User: The target is a PaaI family thioesterase from Rhodococcus opacus: MNRRPPDGLTHAAAPFDADSGWSAIADDGFLGLVGPMWIREGSDGHPQFALECQAKHRNLGGVVQGGVLMTLADRALGSAALGLADTTNMATVQLDVHFVAPARIGDLVTVTPQLIRRTRDLMFMRADLVAADHVVATATGVFKPLHERTAADARRRADLAG

The starting design is a 90-residue minibinder: MAREDDIDEVIEDVRARTFRGNSAVLFVQQRFRFRSGEVVPIVSIIPRREGEEQEVRVTAYTREGTYTVVNRVVFSNGEVRAEIIEVTKN

Predicted complex (target, then binder):
Amino acid sequence: MNRRPPDGLTHAAAPFDADSGWSAIADDGFLGLVGPMWIREGSDGHPQFALECQAKHRNLGGVVQGGVLMTLADRALGSAALGLADTTNMATVQLDVHFVAPARIGDLVTVTPQLIRRTRDLMFMRADLVAADHVVATATGVFKPLHERTAADARRRADLAG
Amino acid sequence: MAREDDIDEVIEDVRARTFRGNSAVLFVQQRFRFRSGEVVPIVSIIPRREGEEQEVRVTAYTREGTYTVVNRVVFSNGEVRAEIIEVTKN
């Protein structure tokens, strides 16, 4: 069950291998309680995300709580969407997750977000959450770039204030 | 600048990049080497603010424990520079 993902998702060992290309995502808020979560540039230039399932993530039945996977999906899809946007912030409008198999302690769950469609106001994202050789969950999300909070708008306000 | 006894040398391989050309944010990659010899790579996502100092707080998960590292980051003229302000073992 703890097999590495296929080629195209990751070539290297889990979180403590500095040569893997994986970096921990800095976050001292809620993600810090769930994390660490990991990011790597994929071969096509798009980000991939990962979480190593640890004892702290278990439910009473000893498998990974669904909320952990939802947190991974939201961060992965949202961060990937942000990387494609032109704004400094992104709001989750909707996240749908289907849990199709248990994730287990010791699994490395990877996420490779895909853009389904971008409209003027919204970004539609999807990914499978994969442990080794099988899908444990599927996710789709709708994200809104916070357009009026661009770096340019913030800089103009800072300049006027100061 | 404050440093814990467990960090003798922190290597900062600081790079700023944007995925697919987002001009509003930077993905700042840093690499921290701890006294144990362990190198911990971390990515922060911060607003692109030319010439402005931004405080960036990161958590480094190492084999010997978890550290909070506080950095001062400046992006200017296409380059990013970082200075460690504080390191605390949690």
């Amino acid at each position: 069950m703890n097999r590495r993902p296929p080629d195209g998702l990751t070539h290297a060992a889990a979180p403590f291998d500095a040569d893997s290309g994986w970096s921990a995502i800095a976050d001292d808020g809620f993600l810090g309680l769930v994390g660490p979560m990991w990011i790597r540039e994929g071969s096509d230039g798009h980000p991939q995300f990962a979480l190593e399932c640890q004892a702290k993530h278990r439910n009473l039945g000893g498998v990974v709580q669904g909320g952990v996977l939802m947190t991974l999906a939201d961060r992965a899809l949202g961060s990937a969407a942000l990387g494609l946007a032109d704004t400094t912030n992104m709001a989750t409008v909707q996240l749908d997750v289907h849990f199709v198999a248990p994730a287990r302690i010791g699994d490395l769950v990877t996420v490779t977000p895909q853009l389904i469609r971008r409209t003027r106001d919204l970004m539609f994202m999807r990914a499978d959450l994969v442990a080794a050789d099988h899908v444990v969950a599927t996710a789709t999300g709708v994200f809104k770039p916070l357009h009026e909070r661009t770096a340019a708008d913030a800089r103009r306000r800072a300049d006027l204030a100061g | 600048m404050a440093r814990e006894d467990d960090i003798d040398e922190v290597i900062e391989d600081v790079r700023a990049r944007t995925f697919r050309g987002n001009s509003a944010v930077l993905f700042v990659q840093q690499r921290f080497r701890f006294r144990s010899g362990e190198v911990v790579p971390i990515v922060s996502i911060i607003p692109r603010r030319e010439g402005e100092e931004q405080e960036v707080r990161v958590t480094a998960y190492t084999r010997e424990g978890t550290y909070t590292v506080v950095n001062r980051v400046v992006f200017s003229n296409g380059e990013v520079r970082a200075e460690i302000i504080e390191v605390t073992k949690n």

Where do they meet?

Advisor: All structures and outcomes here are computed predictions, not measurements. The binder's third strand pairs with the target strand around A24 and A26. Its first two strands reach target I39 and E41, and the loop between them meets target L82 to T88, at the end of a helix.

User: What happens with F19I and Y61N?

Advisor: Binder F19 packs against target I39 and E41, and binder Y61 against target P36. The variant gives a predicted gain and becomes the working design. I19 only grazes target E41, N61 barely reaches target P36, and binder R57 loses its salt bridge to target D28. Thinner contacts do not explain a gain, and neither mutation can be credited alone.

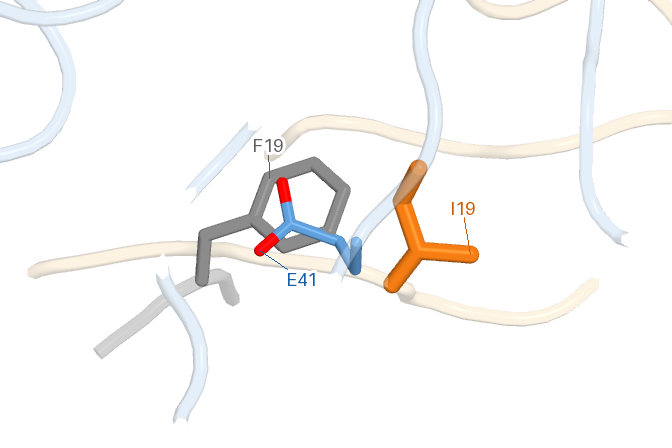
F19I appears beside target E41, with the old side chain gray and overlaid on the new pose, the new one orange and the target blue. The close-ups each come from a single predicted structure, whose polar contacts are dashed; the text counts only contacts that most of the models share.

User: And adding D5V, R20M and S44A?

Advisor: In the working design, binder R20 forms a salt bridge with target E41, hydrogen-bonds to the target's G45 backbone and rests on its P47. Binder S44 brushes target A26, while D5 has no stable contact. Another predicted gain follows, and all three mutations carry forward. M20 keeps only the packing on target P47, and the other positions' contacts are unchanged. An uncharged, flexible chain may suit that proline ring, though its contribution is not isolated.

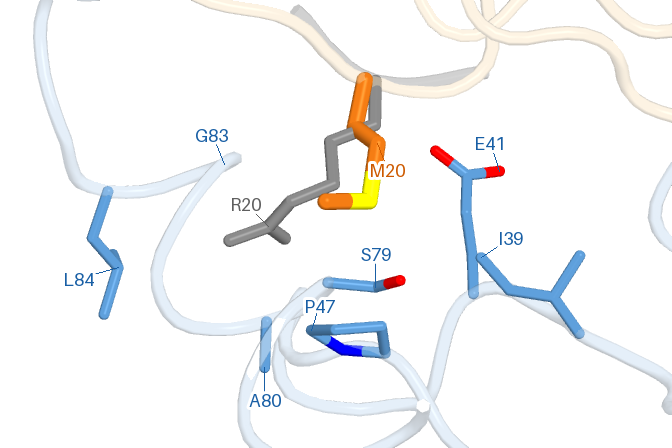
R20M is shown among target I39, E41, P47 and L84.

User: What about I42T with T66E?

Advisor: Binder I42 packs against target A26, and T66 makes no lasting contact. The result is a predicted loss, so the working design stands. T42 only skims target S23 and A24, while E66 stays unengaged. Threonine, smaller and more polar, probably covers the alanine less well.

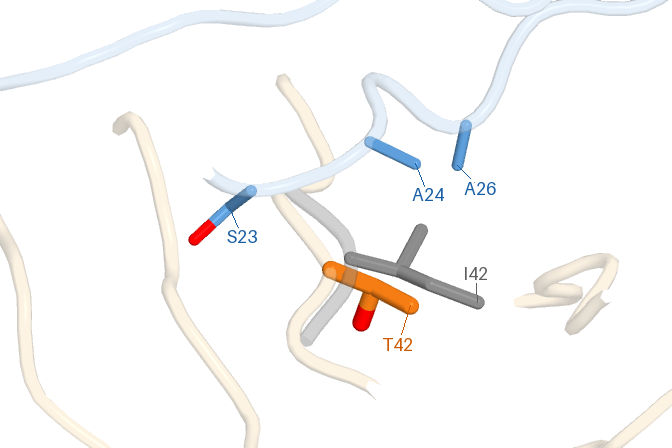
I42T is drawn with target S23, A24 and A26.

User: How do F27W, V39K and I45K fare?

Advisor: Binder F27 lies on target I39, V39 on target A18, and I45 lightly touches target R75 and L82. They bring a large predicted loss, with no reliable placement of the binder. Tryptophan may crowd its site, and the lysines put charge where hydrocarbon was, one near a target arginine.

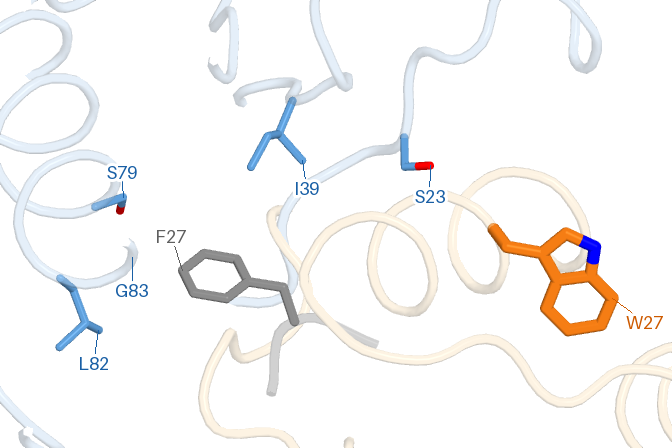
F27W, overlaid on the earlier pose, appears near target I39, L82 and G83.

User: Suppose V25Q and F27N go in together?

Advisor: Binder V25 packs against target L82 and T88, and F27 against target I39. The predicted loss is large. Q25 keeps only target L82, N27 loses steady contact, and binder R17's salt bridge to target E41 disappears. Polar amides seem poor covers for this largely hydrophobic patch.

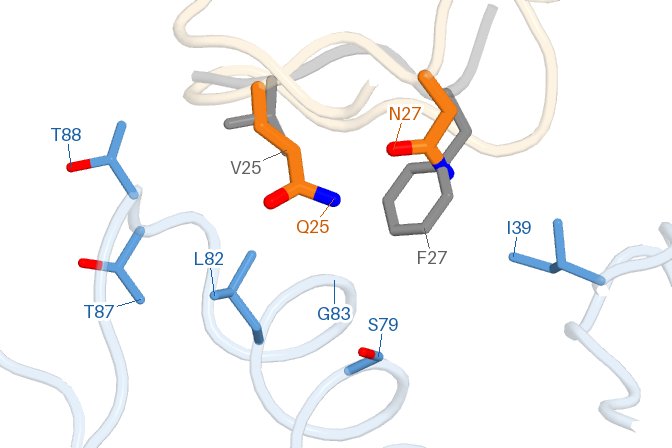
V25Q and F27N are shown with target I39, L82 and T88.

User: What do R17H, S23E and A44F do?

Advisor: Binder R17 pairs with target E41, while binder S23 and A44 just reach target D86 and A26, respectively. Together they cause a large predicted loss. H17 and E23 hold no stable contacts, and F44 adds no real packing. Histidine is shorter and mostly neutral, which likely costs the salt bridge, and target D86 may repel the glutamate.

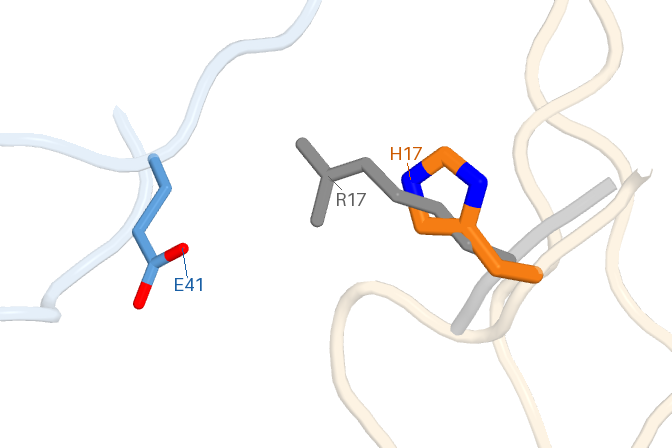
R17H is drawn next to target E41.

User: And F27M with A44L?

Advisor: Binder F27 covers target I39, and A44 grazes target A26. This variant shows a large predicted loss. M27 only brushes target I39, S79 and G83, and L44 gains nothing. Hydrophobicity alone may be insufficient at 27, where a flat ring could fit better, but leucine could also be responsible.

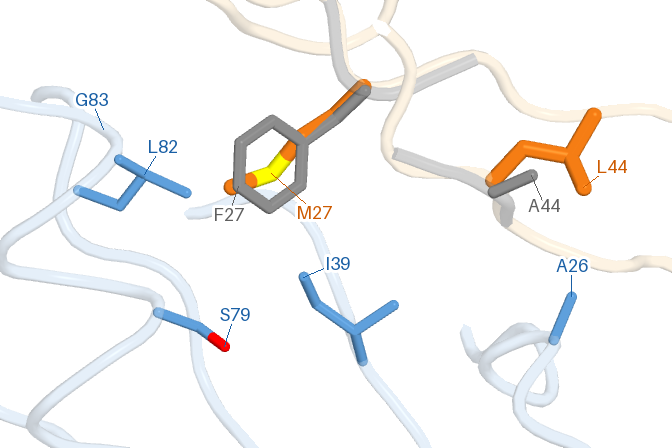
F27M and A44L appear with target A26, I39, S79 and G83.

User: What comes of R17L, V25F and V39T?

Advisor: Binder R17 supplies the salt bridge to target E41, V25 sits against target L82 and T88, and V39 against target A18. A large predicted loss results, and the binding mode becomes uncertain. Leucine cannot pair with an acid, phenylalanine may overfill the valine's space, and threonine makes a nonpolar contact more polar.

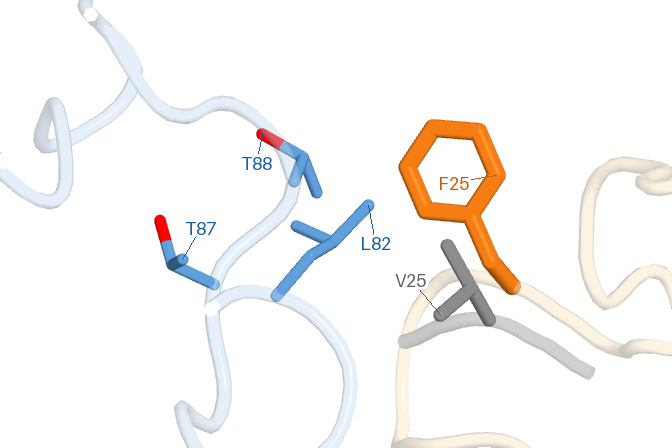
V25F is shown beside target L82, T87 and T88.

User: How about I19T, A24E and A44G?

Advisor: Binder I19 now packs against target I39 and E41. Binder A24 nestles against target T87 and T88, and A44 skims target A26. The prediction is a large loss, without a dependable pose. Glutamate may be too big and too near target D86, threonine offers less nonpolar surface, and glycine can loosen a strand.

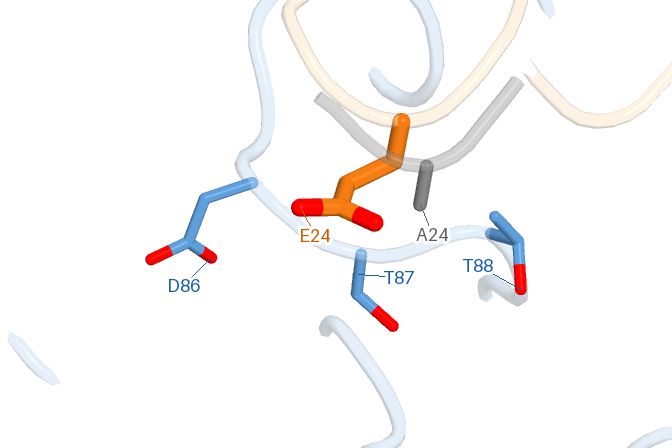
A24E is drawn with target D86, T87 and T88.

User: And V5E, A24S and E64D?

Advisor: Only binder A24 has steady contacts, with target T87 and T88. The variant registers a predicted loss. S24 keeps that packing and adds a hydrogen bond to the target's D86 backbone, while E5 and D64 remain unengaged. The contacts leave the loss unexplained, but an extra hydrogen bond evidently does not guarantee a gain.

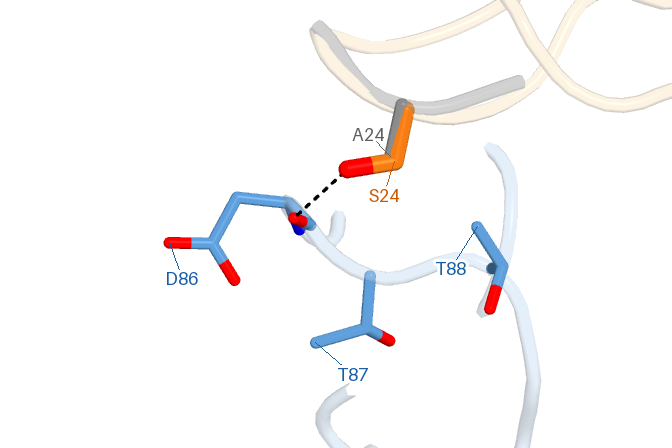
A24S appears beside target D86, T87 and T88.

User: What follows from V25P, V39Y and N61S?

Advisor: Binder V25 touches target L82 and T88, V39 touches target A18, and N61 has no steady partner. A large loss is predicted. Y39 still meets target A18, but P25 lets go of target T88, and binder N22 loses its hydrogen bonds to the target's L82 and A85 backbone. Proline plausibly distorts the strand and the loop before it.

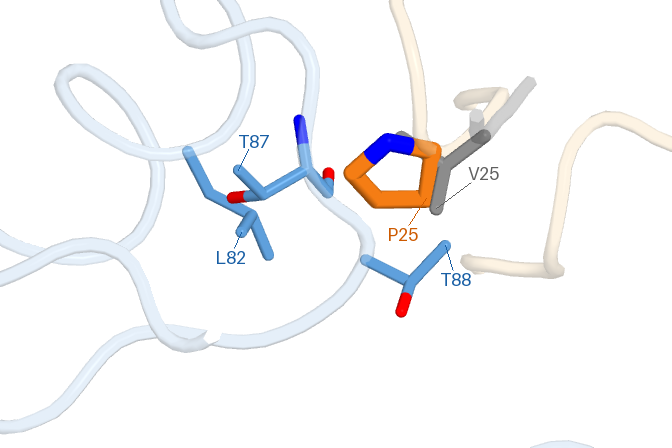
V25P is shown with target L82, T87 and T88.

User: What about V25W and V43I?

Advisor: Binder V25 lies against target L82 and T88. V43 packs on target S23 and I39, and its backbone hydrogen-bonds to target A24 and A26. The pair produces a large predicted loss, leaving no trustworthy pose. Tryptophan may be too bulky, and even isoleucine's extra carbon could disturb the strand pairing.

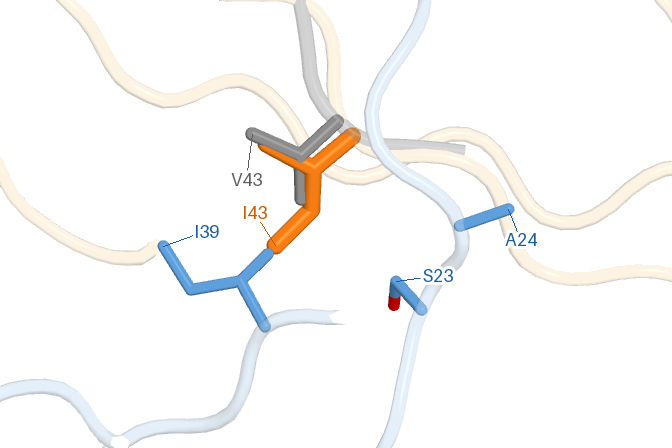
V43I is drawn among target S23, A24 and I39.

User: How do E12Q, A24G and F27K turn out?

Advisor: Binder E12 has no stable contact, binder A24 rests on target T87 and T88, and F27 on target I39. They lead to a large predicted loss. Q12 stays unengaged, G24 barely meets the target loop, and K27 only grazes target I39. Losing both the methyl group and the ring probably weakens the nonpolar fit.

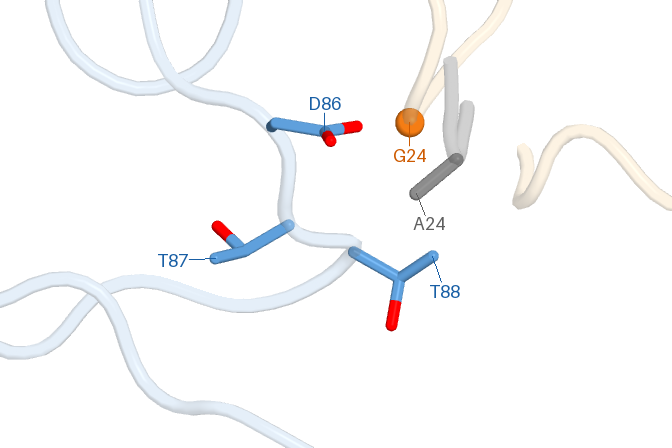
A24G appears next to target D86, T87 and T88.

User: And I19V, R31A and T62V?

Advisor: Binder I19 contacts target I39 and E41, while T62 lacks a steady partner. Binder R31 hydrogen-bonds to the target's A18 backbone and forms a salt bridge with its D19. The outcome is a large predicted loss, with the binder's position unresolved. Alanine can make neither of arginine's interactions, a plausible cause, though the shorter V19 may contribute.

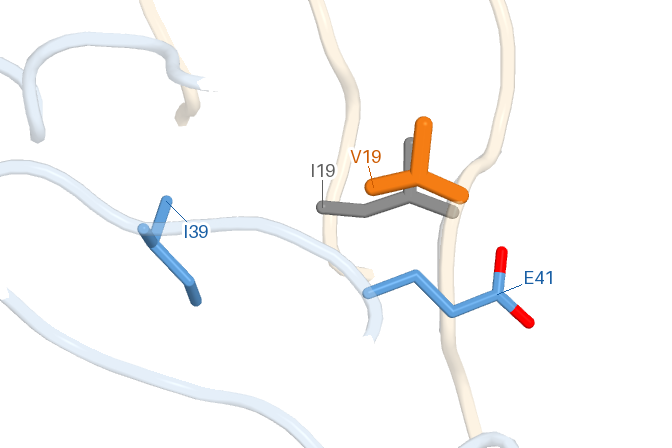
I19V is shown beside target I39 and E41.

User: What happens with I19N, N22F and T62L?

Advisor: Binder I19 packs on target I39 and E41, and T62 is unengaged. Binder N22 hydrogen-bonds to the target backbone at L82, A85 and T87, and packs on target A85 and D86. Here the predicted loss is large, and no convincing pose emerges. A phenyl ring cannot replace those hydrogen bonds, and N19 makes a hydrophobic contact polar.

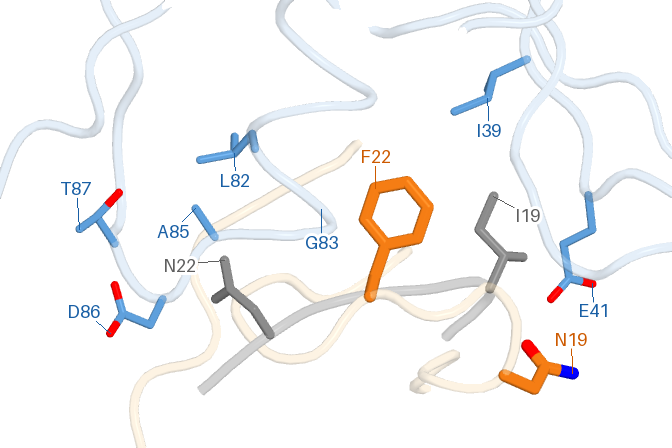
N22F and I19N, overlaid on the earlier pose, appear with target I39, E41, L82, A85 and T87.

User: What about N22D, V25L and F27D?

Advisor: Binder N22 grips the target loop's backbone, V25 meets target L82 and T88, and F27 meets target I39. They yield a large predicted loss and no reliable complex. Aspartate resembles asparagine, but its side chain cannot donate hydrogen bonds to backbone carbonyls. D27 also puts charge on a hydrophobic patch, so leucine's effect cannot be separated.

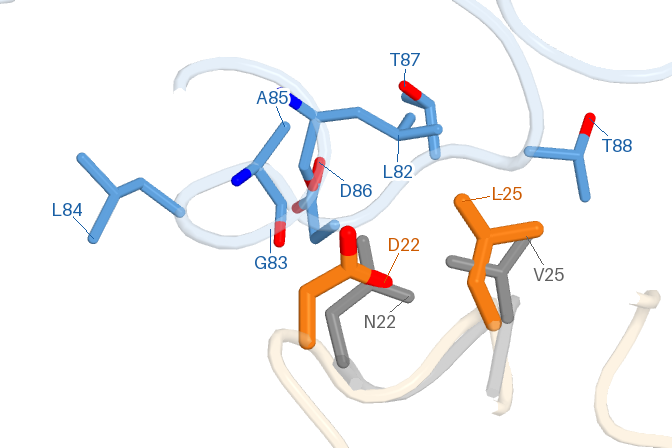
N22D and V25L, overlaid on the earlier pose, are drawn along target L82 to T88.

User: And I19F, M20R and A44S?

Advisor: These restore starting residues. Binder I19 touches target I39 and E41, M20 touches target P47, and A44 brushes target A26. The reversal gives a predicted loss. F19 spreads over target I39, R40, E41 and P47, R20 hydrogen-bonds to the target backbone at D44 and G45, and binder N22 stops packing on target D86. The richer contacts do not explain the loss, but it suggests that at least one restored residue suits the design less well.

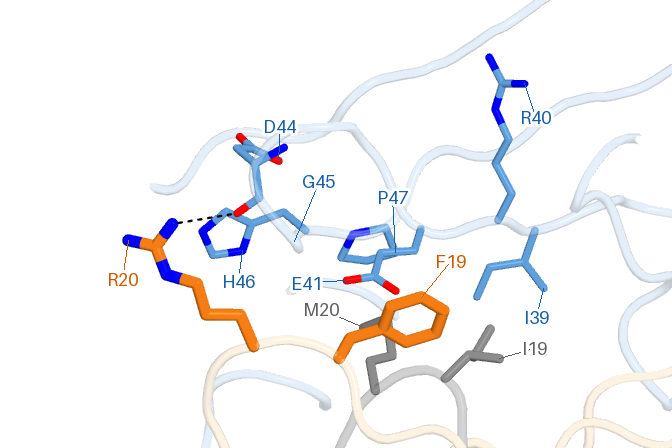
M20R and I19F, with the old binder overlaid on the new pose, appear near target I39, E41, D44, G45 and P47.

User: Which design is best overall?

Advisor: The working design carrying D5V, F19I, R20M, S44A and Y61N, which shows a large predicted gain over the start and a confidently modelled interface: MAREVDIDEVIEDVRARTIMGNSAVLFVQQRFRFRSGEVVPIVAIIPRREGEEQEVRVTANTREGTYTVVNRVVFSNGEVRAEIIEVTKN

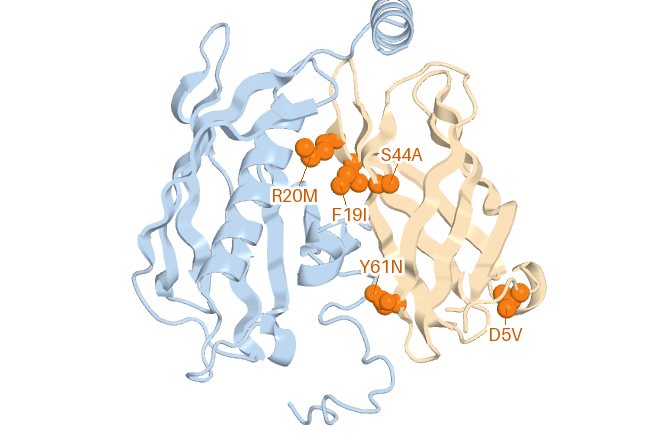
The final complex shows the target pale blue, the binder pale orange and the changed side chains as orange spheres.

User: What does this target want from a binder?

Advisor: Because mutations come in groups, single-position preferences are inferences. The predictions favor a binder strand, P41 to V43, paired with the target backbone at A24 and A26, with binder I42 covering target A26. They favor asparagine at binder 22 to hydrogen-bond to the target loop, and arginines at 17 and 31 facing target E41 and D19.

Elsewhere they favor closely sized nonpolar side chains: binder A24 and V25 against target T87, T88 and L82, I19 and F27 on target I39, M20 on target P47, and V39 on target A18. Avoid extra bulk, charge or polar groups at binder 24, 25 and 27, proline at 25, and replacements that strip the hydrogen-bond donors from 17, 22 or 31. More contacts alone do not make a better predicted design.